# Mutating a minibinder against a Weissella MPN domain protein

The target is an MPN domain-containing protein from Weissella.

Target sequence: MTRTEHLIEEYQKQLGYYPQEECWIIFLNSQMNVLGRQLIARGDLTHVTVHPRDVFRGAVAINAYCFIILHNHPSGNKTPSMADLRVARQLMVCGEIMQIHLCDFWILTAHDHYSFHEQGILKKQ

Starting binder: MMTPELEEFEEAYEEAYASGTVKENRSRLISLLQKAFEFGDRKDFEALFDRLVAITDRKEKNQ

Here is the predicted structure of the unmutated complex.
Amino acid sequence: MTRTEHLIEEYQKQLGYYPQEECWIIFLNSQMNVLGRQLIARGDLTHVTVHPRDVFRGAVAINAYCFIILHNHPSGNKTPSMADLRVARQLMVCGEIMQIHLCDFWILTAHDHYSFHEQGILKKQ
Amino acid sequence: MMTPELEEFEEAYEEAYASGTVKENRSRLISLLQKAFEFGDRKDFEALFDRLVAITDRKEKNQ
């Protein structure tokens, strides 16, 4: 099991049945070791808002090479929302400027997950 | 309204992007954006990055 598969499994256990949406960042160094983990948003039961400003302030402070952003969908629907797609693209563009890359974006449910990387969403030209 | 720091970043980025010199200007662009993170509010950054995404997506499609 890869390091990312271990992290997915860990957060799925933590958040898969959780009734509130939480959004977390995992900050990584260039060797893909975890530097830190941060809860950046918690919604009630309807949605959580991710702000690129907050993501990159954290990434700069911890001197991250890249980061993984994730949140759970209490509904059990792993399909990204339009808001998820919008913020992922914003993080990719800002990450290219800052040279702190969005490594992956995960949507977690109790029984499944959606990885933007695996679905080809994070490809660059 | 955007802060002066965020306006300075956006102007510098658009100029570098249009002239193909983002790499040559990267240190300055990072410094301006880091400074802007301290003063700009979240909505200003969302609006800015929507504009930057649109510029980037347009160029990628022309390839």

Every structure and effect described here is predicted, and none comes from a binding experiment.

## Q34->F, F37->H, F45->V, E60->M

Problem: In the starting binder, our baseline, Q34 touches target M98, and F37 lies against target R53, F56, R57 and M98. Binder F45 also meets R53, and E60 pairs with target R89. Rate these four mutations as positive, negative or null for predicted affinity.

Solution: Strongly negative, most likely. The mutant has no reliable pose, and the blame cannot be divided among its mutations.

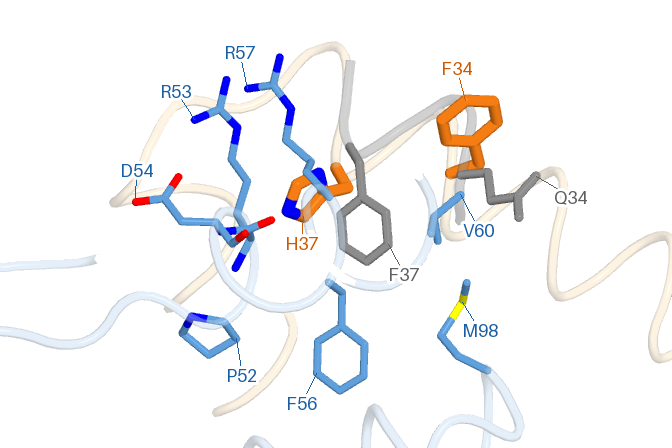
F37->H and Q34->F overlaid on the baseline pose near target R53, F56 and M98, with old side chains gray, new ones orange and target residues blue. In every panel, a dashed line is a polar contact in that particular model; only those that persist from model to model count as bonds in the text.

## L33->F, F37->H, D57->I, E60->P

Problem: Binder L33 touches target M98, F37 covers the patch around target F56, and D57 and E60 form salt bridges with target R89. In short, what effect are these mutations expected to have?

Solution: They are expected to diminish binding. The pose shifts: F33 reaches target F56, V60 and M98, but H37 keeps only R57, and both salt bridges vanish. Those losses probably outweigh the gains.

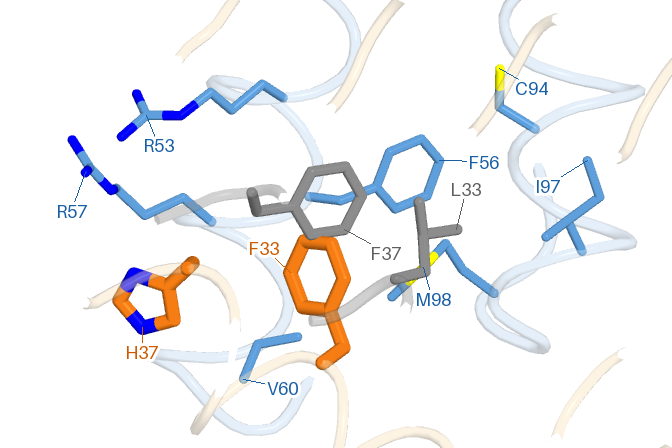
F37->H and L33->F near target F56, R57, V60 and M98.

## E46->D

Problem: E46, on the binder's third helix, hydrogen-bonds to target H51. Is shortening it harmful or helpful?

Solution: Harmful, the prediction suggests. The binding position becomes uncertain. Aspartate may fall short of H51, with nothing in this baseline to compensate.

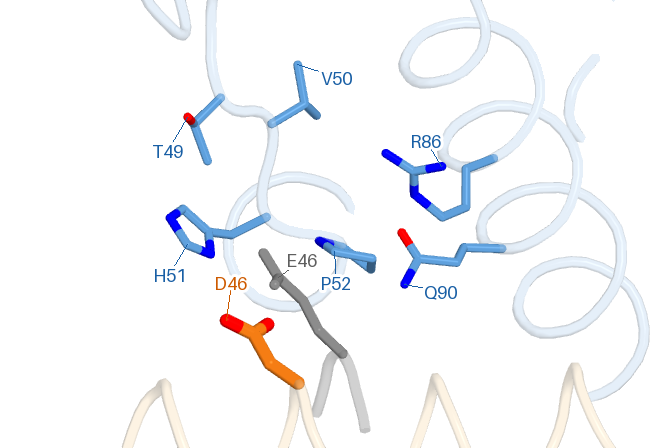
E46->D near target H51, R86 and Q90.

## F49->V, D50->E, V53->A, T56->F

Problem: Along the binder's third helix, F49 touches target Q90 and C94, D50 bonds to R86 and Q90, V53 meets R89, Q90 and V93, and T56 grazes R89 and V93. Do these mutations push predicted affinity up or down?

Solution: Far down. No dependable complex emerges. Shrinking two hydrophobic side chains may hollow out the interface, though neither change is isolated.

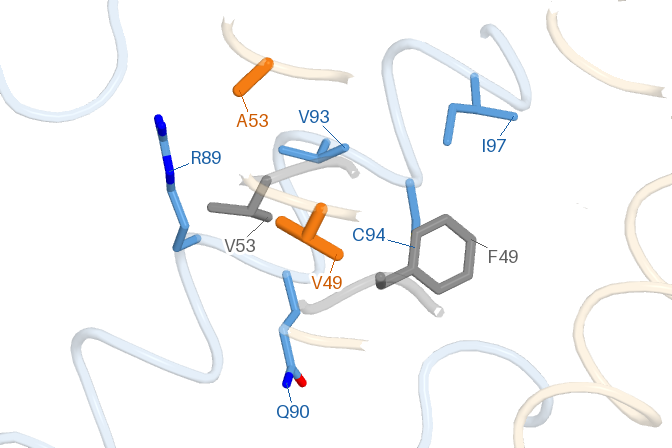
F49->V and V53->A facing target Q90, V93 and C94.

## I30->W, E38->A, F49->M, V53->A

Problem: Binder I30 touches target M98, E38 has no lasting partner, and F49 and V53 rest on the target helix bearing Q90. Determine whether predicted binding rises after these mutations.

Solution: No, it falls sharply, and the pose is uncertain. Crowding by tryptophan and a gap left by alanine are both plausible causes.

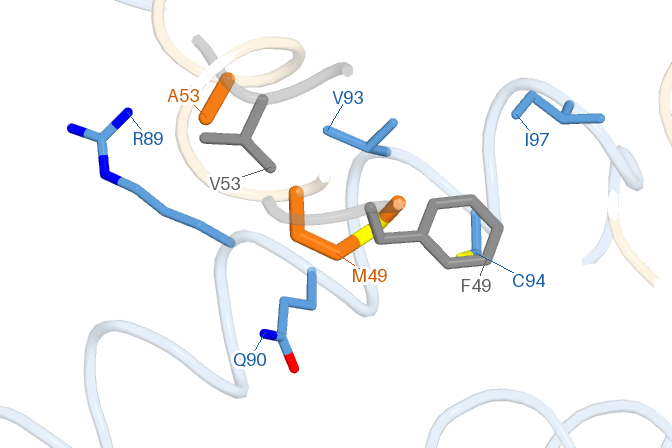
F49->M and V53->A beside target Q90, V93 and C94.

## G40->S

Problem: G40, in the loop between the binder's second and third helices, makes a backbone hydrogen bond to target R53. How would you rate serine here for predicted affinity?

Solution: Strongly negative, most likely. The mutant finds no convincing placement. Glycine allows backbone angles that other residues resist, and this turn may depend on them.

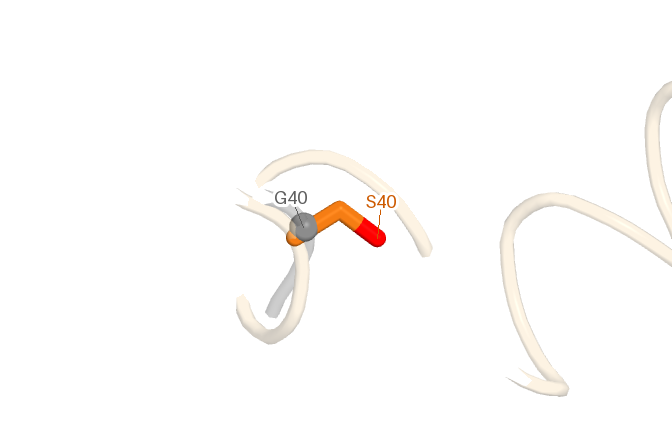
G40->S overlaid on the baseline pose, with no target residue close enough to draw.

## F37->W

Problem: F37, on the binder's second helix, contacts target R53, F56, R57 and M98. Briefly, what is the expected effect of tryptophan?

Solution: It is expected to diminish binding greatly. With no trustworthy pose the reason is a guess, but the double ring may be too large for the site.

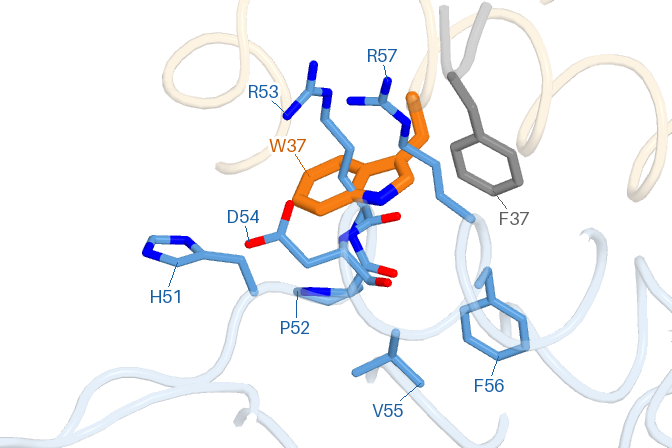
F37->W overlaid on the baseline pose near target R53, F56 and R57.

## D50->E

Problem: Binder D50 forms a salt bridge with target R86 and a hydrogen bond with Q90. Is lengthening it harmful or helpful?

Solution: Very harmful, by the prediction, which no longer places the binder reliably. The charge is unchanged, so the extra carbon probably misaligns the acid with its partners.

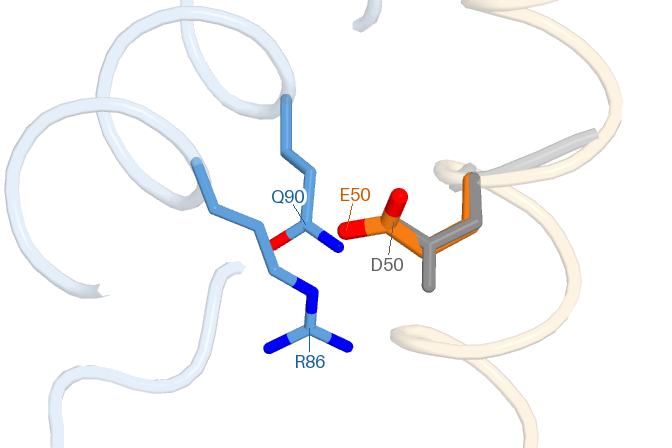
D50->E overlaid on the baseline pose beside target R86 and Q90.

## F49->L

Problem: Binder F49 rests against target Q90 and C94. In your opinion, does leucine move predicted affinity up or down?

Solution: Far up, and this mutant becomes the baseline. L49 keeps both contacts and adds target P52. Binder L33 gains target I97, while F37 gains V60 and a backbone hydrogen bond to R57. The smaller side chain seems to let both binder helices settle more snugly.

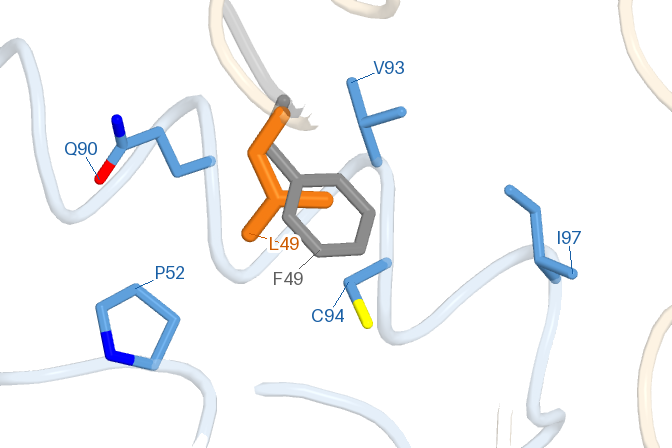
F49->L among target P52, Q90 and C94.

## E46->D, L49->F, D50->L, V53->F

Problem: Binder E46 now contacts target H51, P52 and Q90, and L49 meets P52, Q90 and C94. Binder D50 bonds to R86 and Q90, and V53 touches R89 and V93. Does predicted binding rise with these mutations?

Solution: No, it drops steeply, leaving no credible pose. The set restores the less favorable phenylalanine at 49, adds another ring and removes the charge at 50, so several causes are possible.

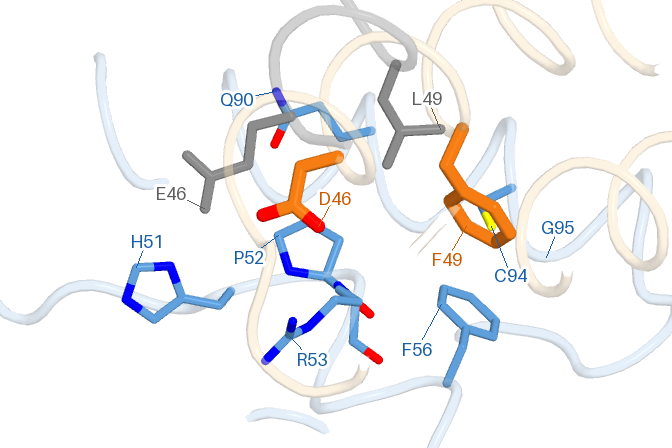
E46->D and L49->F overlaid on the baseline pose near target H51, P52, Q90 and C94.

## R26->Y, D41->N, E46->D, L49->A

Problem: Binder R26 hydrogen-bonds to the backbone of target E96 and touches Q99, while D41 brushes target R53. Binder E46 and L49 both meet target P52 and Q90. Rate these mutations for predicted affinity.

Solution: Strongly negative, most likely. The pose is unresolved. Alanine may underfill the space leucine occupies, but the other mutations could matter as much.

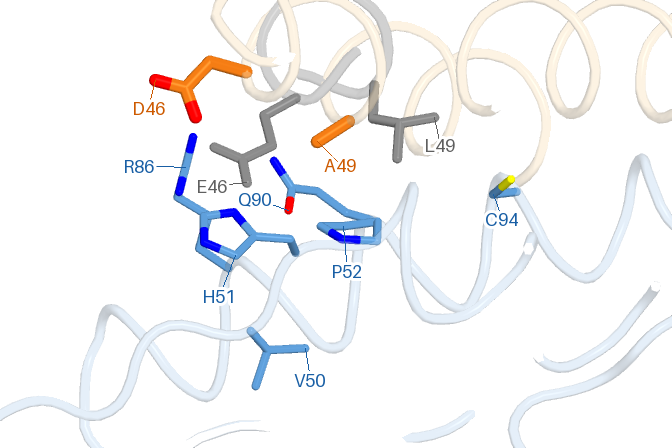
E46->D and L49->A overlaid on the baseline pose near target P52, Q90 and C94.

## Q34->A

Problem: Q34, on the binder's second helix, lies against target M98. A short answer, please: what is alanine expected to do?

Solution: It is expected to weaken binding greatly. A34 makes no lasting contact, binder F37 loses target R57 and V60, and binder L52 loses V93. Glutamine's length probably helps cover M98 and steady the helix against the target.

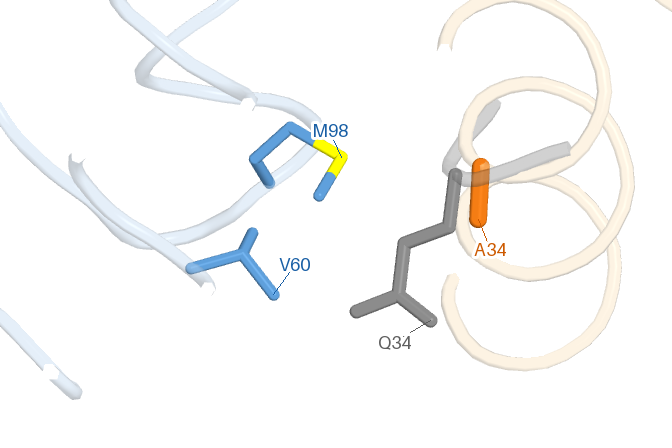
Q34->A near target V60 and M98.

## Q34->F

Problem: Is it harmful or helpful to replace binder Q34, the neighbor of target M98, with phenylalanine?

Solution: Very harmful, the model suggests, and no clear pose survives. With alanine also disfavored, the position seems to suit a long, flexible side chain better than a stub or a rigid ring.

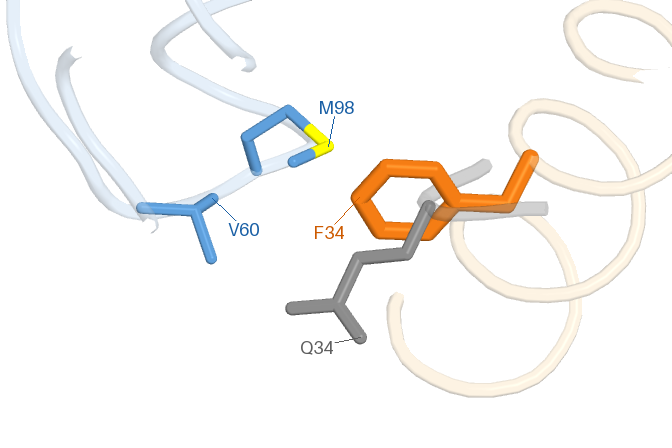
Q34->F near target V60 and M98.

## F45->L

Problem: F45, early in the binder's third helix, touches target P52 and R53. Does leucine send predicted affinity up or down?

Solution: Up, and the mutant is the new baseline. L45 contacts target H51 and R53. Binder F37 trades target R57 and V60 for P52 and a backbone hydrogen bond to R53, and binder T56 meets V93. Removing one ring probably makes room for the other.

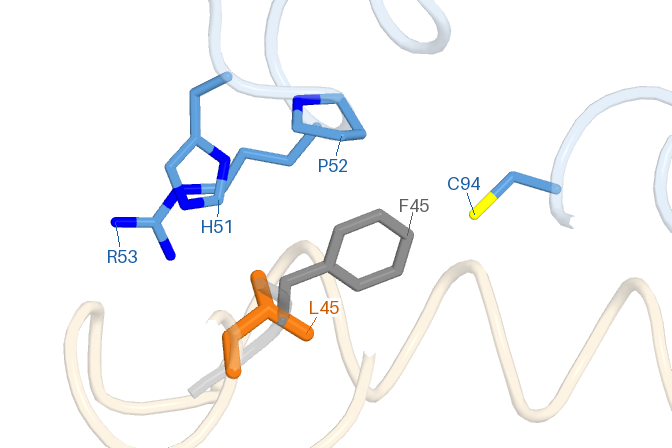
F45->L beside target H51, P52 and R53.

## L29->V, L33->K, G40->L, E46->R

Problem: Binder L29 grazes target I97, L33 covers C94, I97 and M98, G40 bonds to R53, and E46 lightly contacts H51, R86 and Q90. Determine whether these mutations raise predicted binding.

Solution: No, it falls a long way. The pose shifts, K33 keeps only target M98, and binder R26 and I30 lose contacts. L40 retains the backbone bond, and R46 meets target H51 and Q90. Positive charges probably suit neither the hydrophobic patch nor the surroundings of target R86.

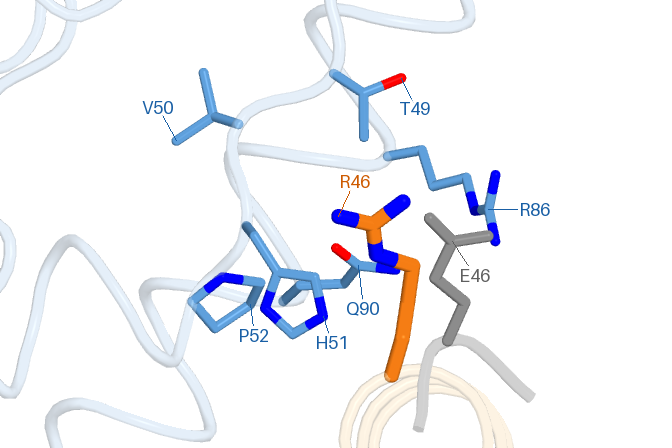
E46->R near target H51, R86 and Q90.

## I30->V, R42->E, E46->D, T56->Q

Problem: Binder I30 touches target M98, R42 touches H51, T56 touches V93, and E46 only skims H51, R86 and Q90. Rate this set for predicted affinity.

Solution: Positive, most likely, and all four mutations enter the baseline. E42 hydrogen-bonds to target H51 and pairs with R53, while D46 pairs with R86 and hydrogen-bonds to Q90. V30 adds target I97, Q56 makes only glancing contact, and binder E60 loses its bridge to R89.

Better charge matching is a plausible reason, though no single mutation can take the credit. E46->D alone hurts the starting binder, so its value may depend on its neighbors.

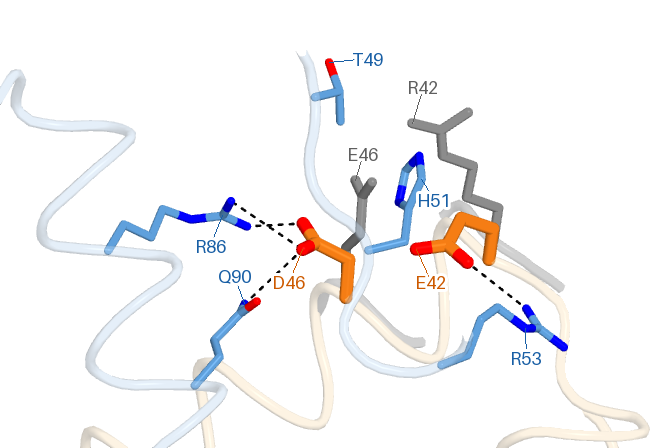
R42->E and E46->D near target H51, R53, R86 and Q90.

## Y13->F

Problem: Y13, on the binder's first helix, touches target I97. In brief, what should we expect from removing its hydroxyl?

Solution: It is expected to have essentially no effect, so the baseline keeps tyrosine. F13 still meets I97, suggesting that the ring supplies the contact.

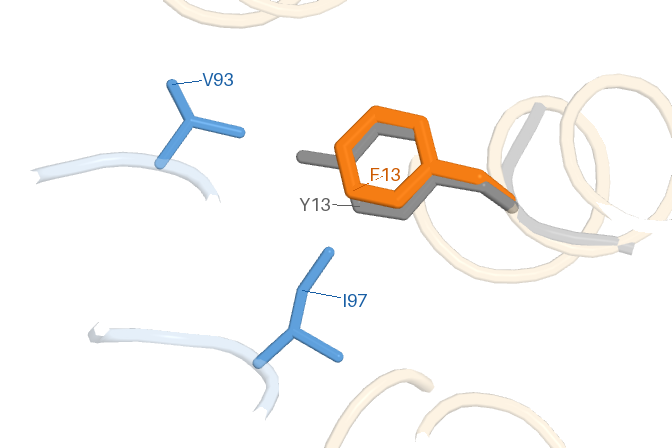
Y13->F near target V93 and I97.

## R58->E

Problem: R58, late in the binder's third helix, has no lasting contact with the target. Is reversing its charge harmful or helpful?

Solution: Neither, according to the prediction, and the baseline stands. E58 also finds no partner, so it is probably too remote to benefit from the target's arginines.

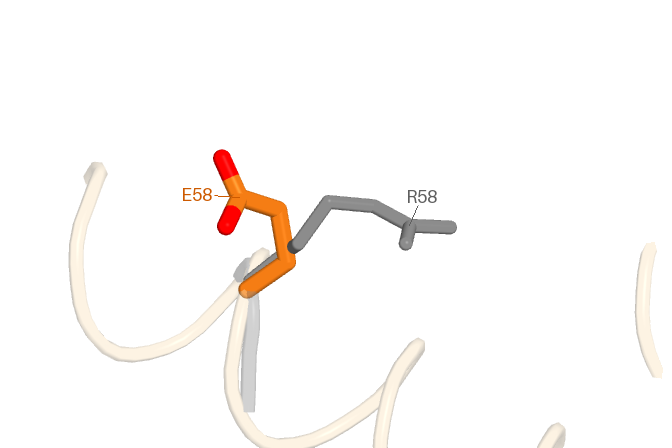
R58->E, with no target residue near enough to draw.

## What the predictions favor

The best design carries I30->V, R42->E, F45->L, E46->D, F49->L and T56->Q. It is predicted to bind far better than the start, with a confidently modelled interface.

Its sequence: MMTPELEEFEEAYEEAYASGTVKENRSRLVSLLQKAFEFGDEKDLDALLDRLVAIQDRKEKNQ

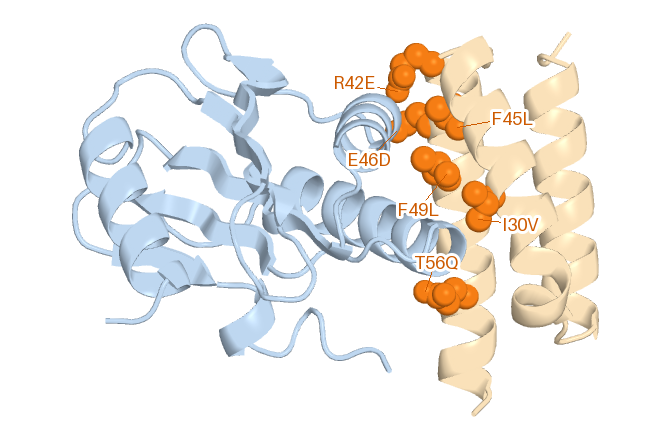
The final complex, with the target pale blue, the binder pale orange and the mutated side chains as orange spheres.

The predictions favor hydrophobic cover of moderate size. Binder F9, Y13, V30 and L33 surround target I97, with V30, L33 and Q34 on M98 and L52 and V53 on V93. Leucine beats phenylalanine at binder 45 and 49, while F37 fits among target P52, R53, F56 and C94.

They also favor well-placed charges: binder E42 for target H51 and R53, D46 and D50 for R86 and Q90, D57 for R89, and R26 for E96. Binder G40 supplies a backbone bond to R53.

The changes to avoid are tryptophan at binder 37, alanine or phenylalanine at 34, glutamate at 50 and serine at 40. Even keeping a side chain's charge or aromatic character is not enough here, because size and reach appear to matter too.